Biochemist: What is the starting design, and how does it sit?

Structural biologist: It is a 92-residue minibinder against a SnoaL-like domain-containing protein. All structures and binding changes here are computed predictions, not observations.

Biochemist: The target sequence is MKTNLKFTVLTFLLLTITSCTGQSSKVDLLNENFPEAQQEVMETFGAIAQSLKDGDMDKLISFHAYGPKFTEFKNGERRNDDVANEEHERTVFGGVTEVVKFDANDLQVAVYGDVANVTFHSDFELKFGENLVVVNDQISLLFLKTLEGWKIVAEHHSPLNK

The starting binder is SNSPPGYVTPQEARDVLFAAFKENGVGPNEIDLDFLSFFFKVYAILIRADGLIKISDLLDSADLAEALRKAPTTEAKERAFEDFLAELRRRQ

Backbone model:
């Protein structure tokens, strides 16, 4: 009895270890929700908004993974690379003196493991001194989870039609 | 403003740009951020050592905007911009 019990427990432990270590399955990227990554991407999106509200352009830029894979299209214009994106972000958002409104309407955060596609309709109200600018765009931001956190690797912006 | 006659601060230059939008019936939701980015970049180049912008240089930037709108290719836009910068460098 004792010998059979010890052998049974050891065999069960070996089977469970083998099952855990020997099971290799492809994650169902389409149907899995990735709730932890969902939360992380939402927090990253909130931190991006806060960097603009704080006027912290270095922080705002830090949320981009610049390099040869970075790309942006907007308004039917030719491609912006990482240099053009950084110059635009620093030039325009560096001029913002107050964020009156920063709403991301119809927001969807679609996570596929270490990739996330964040899509929304912007309703931003930004002041440049006393002057108001209202930004109503359709926006797509592609995020990649890097060693330094979630970073934007691609952007698309176009006007939101009424 | 305490700026000398013929000179404005960078914010005053931006205020002039926004006043031009209003004069032409461009509402706050019709302002193109790429257009703002271009002019803000130009204005940053126009800033002198004293931190001010000469109004005559500000007016010349409107001519650049028209040249860029007329340029048929990205290469022609780049040439127009480089020509503008070269003229500014020559005058300084």
């Amino acid at each position: 009895m004792k010998t059979n019990l010890k052998f049974t427990v050891l065999t069960f432990l070996l089977l469970t270890i083998t099952s855990c270590t020997g099971q290799s399955s492809k994650v169902d990227l389409l149907n899995e929700n990735f709730p932890e990554a969902q939360q992380e991407v939402m927090e990253t999106f909130g931190a991006i908004a806060q960097s603009l509200k704080d006027g912290d352009m270095d922080k705002l830029i830090s949320f981009h993974a610049y390099g040869p894979k970075f790309t942006e299209f907007k308004n039917g214009e030719r491609r912006n690379d990482d240099v053009a994106n950084e110059e635009h972000e620093r030039t325009v958002f560096g001029g913002v003196t107050e964020v009156v409104k920063f709403d991301a309407n119809d927001l969807q955060v679609a996570v596929y493991g270490d990739v996330a596609n964040v899509t929304f309709h912007s309703d931003f109200e930004l002041k440049f001194g006393e002057n108001l600018v209202v930004v109503n765009d359709q926006i797509s931001l592609l995020f990649l989870k890097t060693l330094e956190g979630w970073k934007i690797v691609a952007e698309h912006h176009s006007p939101l039609n009424k | 403003s305490n700026s000398p006659p013929g000179y404005v601060t960078p914010q005053e230059a931006r205020d002039v740009l926004f006043a031009a939008f209003k004069e032409n019936g461009v509402g706050p939701n019709e302002i193109d951020l790429d257009f703002l980015s271009f002019f803000f970049k130009v204005y940053a180049i126009l800033i002198r050592a004293d931190g001010l912008i000469k109004i005559s240089d500000l007016l010349d930037s409107a001519d650049l905007a028209e040249a860029l709108r007329k340029a048929p290719t990205t290469e022609a836009k780049e040439r127009a911009f480089e020509d503008f910068l070269a003229e500014l460098r020559r005058r300084q």

Structural biologist: The binder's first two helices and their connecting loop meet a target helix and neighboring strands. Binder residues Phe18, Pro28, Ile31, Leu33, Leu36 and Phe40 supply nonpolar contacts, while Asp34 and Lys41 form salt bridges with the target's Lys74 and Glu87.

Biochemist: What happens with the binder swaps L17I, K41R and P72A?

Structural biologist: Of these positions, only Lys41 holds a steady contact, with target Glu87. The mutant is expected to reduce affinity. Arg41 keeps the bridge and reaches target Thr91, so the contacts don't explain the loss.

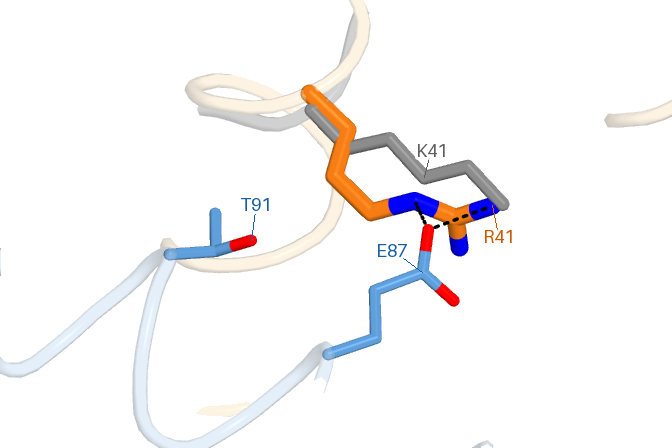
K41R beside target Glu87 and Thr91, with the old side chain gray, the new one orange and target residues blue. These views use one predicted model apiece and draw its polar contacts as dashes; the text follows the consensus of the predictions, so the two can differ.

Biochemist: And F40N, K41R and E75L?

Structural biologist: Phe40 rests on target Thr91 and Phe128, Lys41 pairs with Glu87, and Glu75 grazes Arg78. Expected affinity falls sharply, and the binder cannot be placed reliably. Small, polar asparagine may leave the ring's nonpolar patch uncovered.

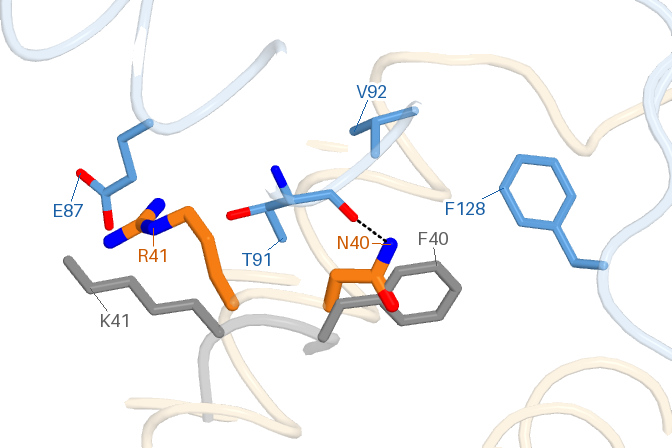
F40N and K41R with target Glu87, Thr91, Val92 and Phe128.

Biochemist: How about R14L, T73V and E82R?

Structural biologist: None of the old residues steadily touches the target. Together the swaps are expected to enhance affinity, so this mutant becomes the parent. Leu14 brushes target Phe128 and Asn131. Binder Leu33 gains Val92 and Phe128, and Pro28 gains side contact with Val134, though Phe18 loses Phe128. Better nonpolar seating may help, but no swap can be credited alone.

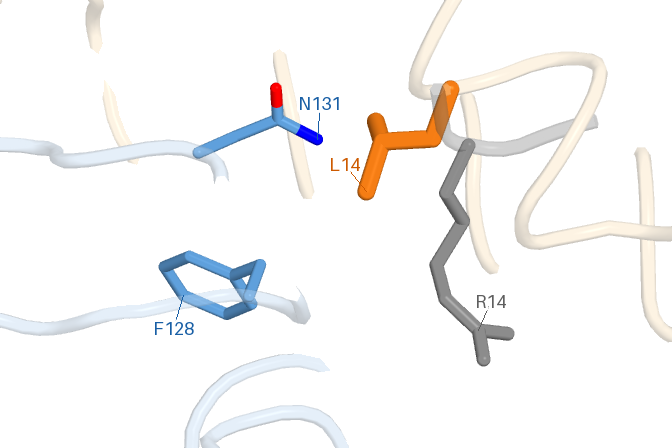
R14L near target Phe128 and Asn131.

Biochemist: What do F38D, I45A and A62P do?

Structural biologist: These positions also lack steady target contacts. An enhancement in affinity is expected, and the parent now carries these swaps too. The new residues make no lasting contacts either, so any benefit is presumably indirect, perhaps through the binder's fold.

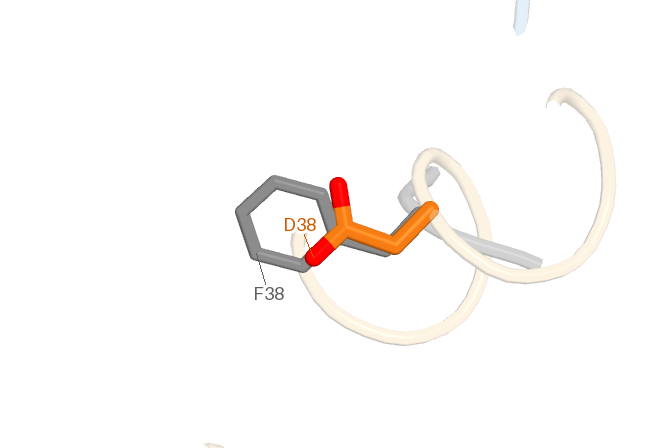
F38D, with no target residue close enough to draw.

Biochemist: Suppose that parent takes F18L, P28F and D34W?

Structural biologist: Phe18 lies against target Asn131 and Val133. Pro28 lines Leu132 through Val134, with a backbone hydrogen bond to Val134, and Asp34 pairs with Lys74. This is expected to reduce affinity greatly, with no trustworthy placement. Tryptophan cannot form the salt bridge, and losing proline may loosen the loop.

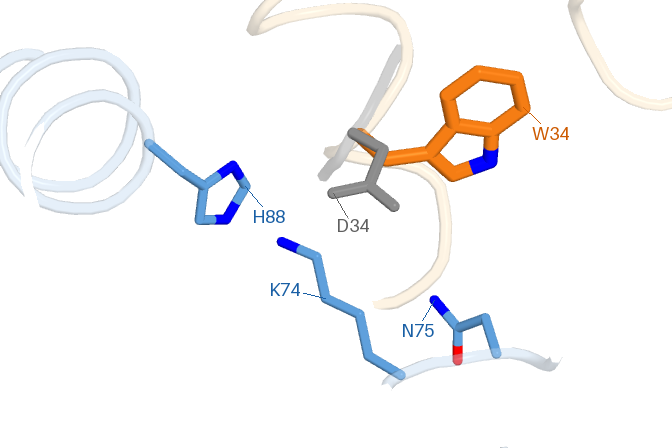
D34W overlaid on the parent's pose, with target Lys74, Asn75 and His88.

Biochemist: What about F18T, F40W and K41Y?

Structural biologist: Phe18 meets the target strand, Phe40 covers Thr91, Val92 and Phe128, and Lys41 bridges to Glu87. A large reduction in affinity is expected. The binding mode is uncertain, but threonine may be too small and tryptophan too bulky, while tyrosine removes the charge.

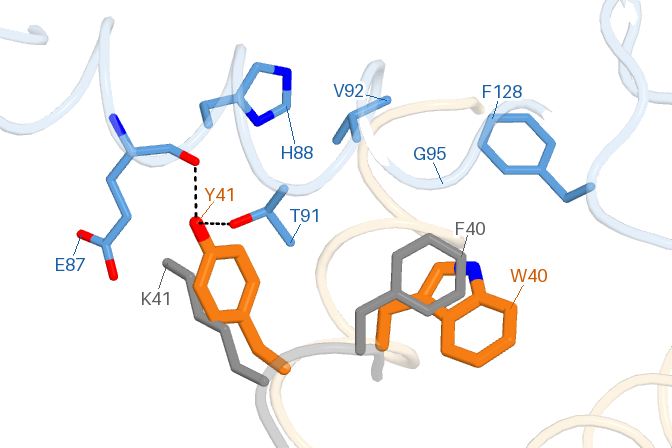
K41Y and F40W with target residues including Glu87, Thr91, Val92 and Phe128.

Biochemist: And D15S, S37N and F40T?

Structural biologist: Asp15 hydrogen-bonds to target Asn131, Ser37 skims His88, Thr91 and Val92, and Phe40 covers its patch. Expected affinity drops steeply. Asn37 settles against His88 and Val92, but Ser15 only grazes Asn131, and Thr40 retains just Thr91. Binder Gln11 also loses its hydrogen bond to the Phe128 backbone. The shorter replacements probably lack the necessary reach.

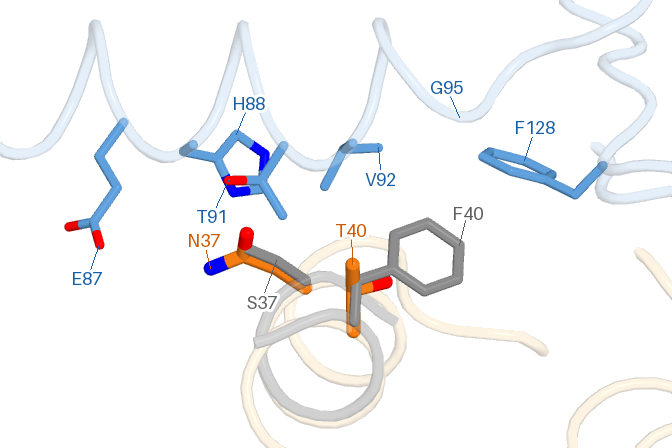
S37N and F40T with target residues including His88, Thr91, Val92 and Phe128.

Biochemist: How do D15N, D32S and K41M fare?

Structural biologist: Asp15 bonds to target Asn131, Asp32 brushes Asn75, and Lys41 pairs with Glu87. They are expected to reduce affinity. Asn15 keeps its bond, Ser32 loses contact, and binder Ser37 gains a hydrogen bond to His88. Met41 touches Glu87 and Thr91 without a salt bridge. That may cost something, although the arginine mutant kept the bridge and also declined.

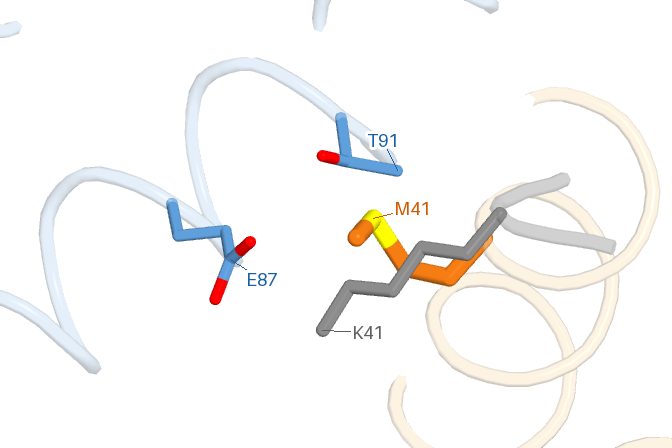
K41M beside target Glu87 and Thr91.

Biochemist: What comes of L14Y, P28F and L33I?

Structural biologist: Leu14 lightly touches target Phe128 and Asn131, Pro28 lines the strand, and Leu33 nestles among Val92, Phe93 and Val135. The combination is expected to reduce affinity severely, and no dependable complex emerges. Isoleucine branches nearer the backbone and may fit poorly, though either new ring could be responsible.

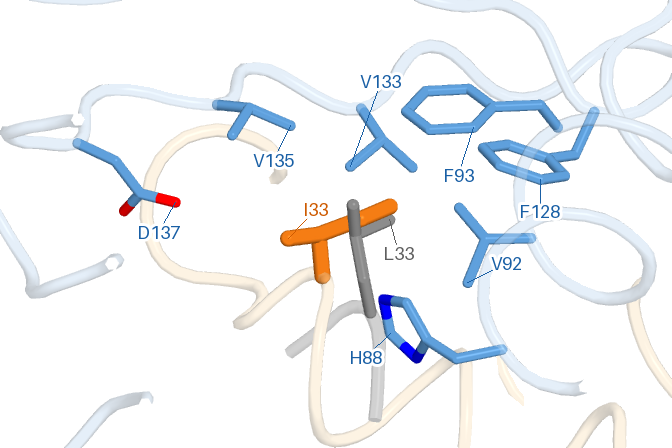
L33I with target residues including Val92, Phe93 and Val135.

Biochemist: And F18Y, P28G and L36N?

Structural biologist: Phe18 and Pro28 flank target Val133, while Leu36 leans on Phe128. Much lower affinity is expected, with the binder's position unresolved. Glycine could make the loop floppy, and asparagine is a poor nonpolar partner for Phe128.

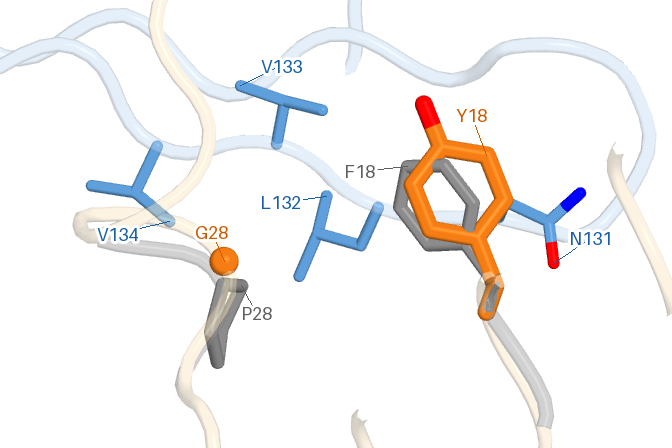
F18Y and P28G overlaid on the parent's pose, with target Asn131 through Val134.

Biochemist: What if the swaps are L14A, F18W and P28Q?

Structural biologist: Leu14 skims target Phe128 and Asn131, and Phe18 and Pro28 hold the strand. Here the expected reduction in affinity is large. Trp18 keeps its partners and adds a hydrogen bond to the Leu132 backbone. Gln28 preserves the backbone bond but loses Val133, while Ala14 and Gln11 lose Phe128. The added bond apparently cannot offset the poorer fit.

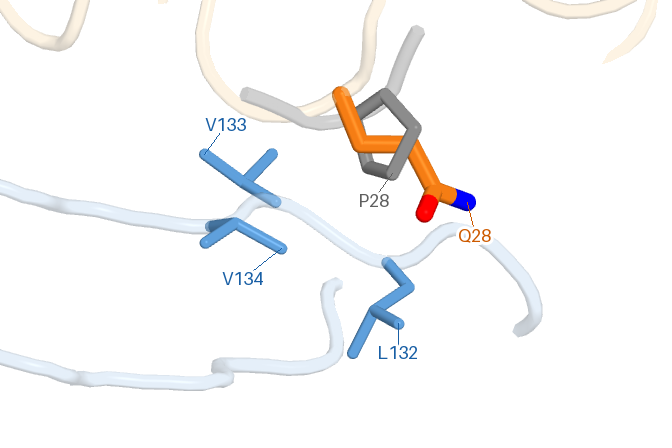
P28Q with target Leu132, Val133 and Val134.

Biochemist: How about Q11H, F18L and L33S?

Structural biologist: Gln11 bonds to the target's Phe128 backbone, Phe18 meets Asn131 and Val133, and Leu33 occupies its nonpolar niche. These are expected to reduce affinity markedly. No convincing arrangement appears, but serine would plausibly leave a gap beside Val92, Phe93 and Val135.

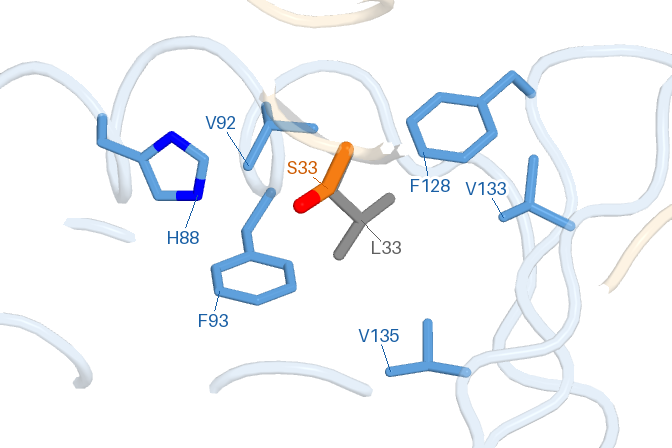
L33S overlaid on the parent's pose, with target residues including Val92, Phe93 and Val135.

Biochemist: What do F18Y, D32L and D34E give?

Structural biologist: Phe18 contacts target Asn131 and Val133, Asp32 grazes Asn75, and Asp34 bridges to Lys74. Affinity is expected to be greatly reduced. Glu34 keeps the bridge, touches His88 and hydrogen-bonds to Asn75, which Leu32 still brushes. However, both Tyr18 and binder Ile31 lose Val133, suggesting that this nonpolar contact outweighs the polar gain.

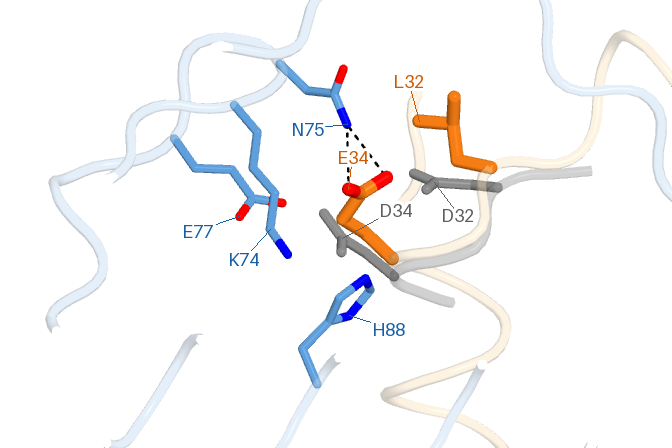
D34E and D32L with target Lys74, Asn75, Glu77 and His88.

Biochemist: And F18S, L36W and F40I?

Structural biologist: Phe18 sits by target Val133, and Leu36 and Phe40 share Phe128. The expected loss of affinity is substantial, and the docking is unreliable. Shrinking two side chains while enlarging another probably spoils the match between the surfaces.

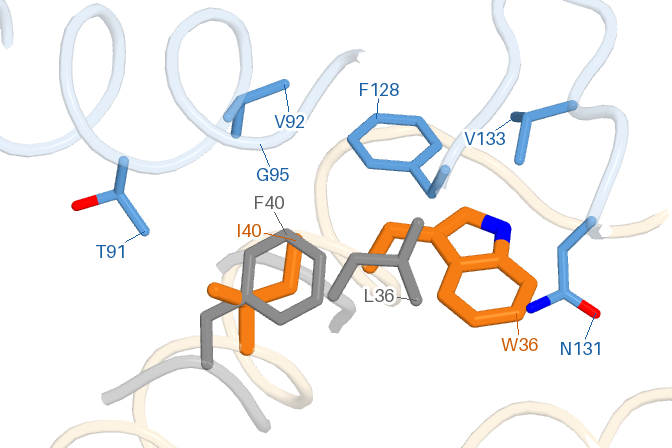
F40I and L36W with target residues including Thr91, Val92 and Phe128.

Biochemist: What happens with N29Q, L36E and K41Q?

Structural biologist: Asn29 touches target Val134, Leu36 touches Phe128, and Lys41 pairs with Glu87. This mutant is expected to reduce affinity heavily. Gln29 keeps Val134, but the binder shifts. Glu36 lands by the like-charged Glu77, despite a backbone hydrogen bond there, and Gln41 loses contact. Binder Leu33 leaves Phe93 and Val135, and Asp34 trades its salt bridge for proximity to Asp137. A charge facing Phe128 may drive that displacement.

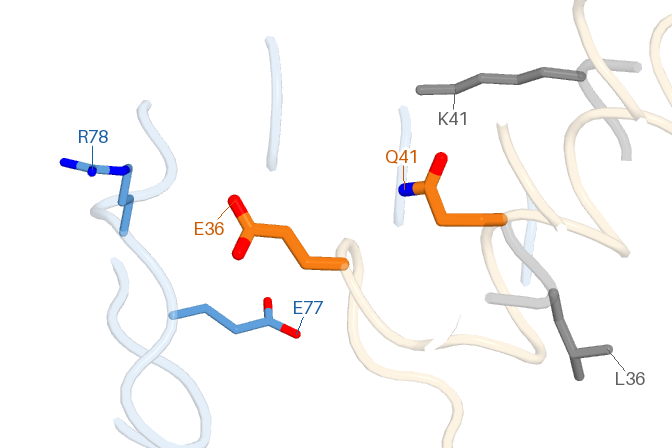
L36E and K41Q with the old binder overlaid on the new pose, near target Glu77 and Arg78.

Biochemist: Which design comes out best overall?

Structural biologist: The parent carrying R14L, T73V, E82R, F38D, I45A and A62P. It is expected to enhance affinity greatly over the start, and its interface is confidently predicted. Its sequence is SNSPPGYVTPQEALDVLFAAFKENGVGPNEIDLDFLSDFFKVYAALIRADGLIKISDLLDSPDLAEALRKAPVTEAKERAFRDFLAELRRRQ

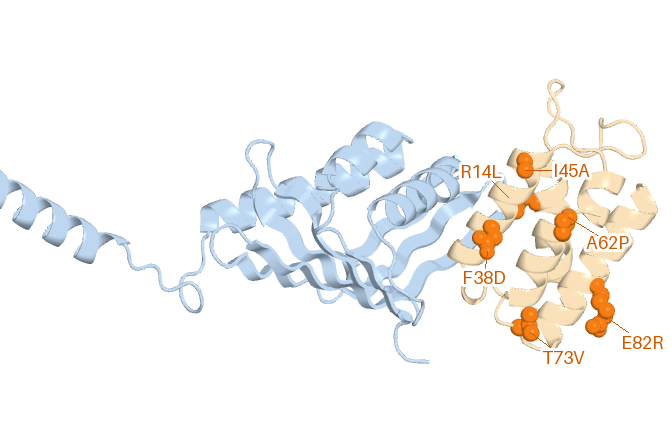
The final complex, with the target pale blue, the binder pale orange and side chains changed from the start as orange spheres.

Biochemist: So what does this target want from a binder?

Structural biologist: The predictions favor a closely fitted nonpolar core. That means phenylalanine at binder position 18 against target Val133 and at 40 over Thr91, Val92 and Phe128. It also means leucine at 33 among Val92, Phe93 and Val135, and at 36 against Phe128. Pro28, supported by Asn29 and Ile31, holds the loop along the target strand.

Around that core, they favor Asp34 opposite target Lys74, Lys41 opposite Glu87, and hydrogen bonds from Gln11 and Asp15 to the Phe128 backbone and Asn131. They argue against resizing the core residues, making them polar, or sacrificing their contacts for extra hydrogen bonds. The predicted gains come from positions with little or no direct contact. Because the swaps always come in groups, each individual preference remains an inference.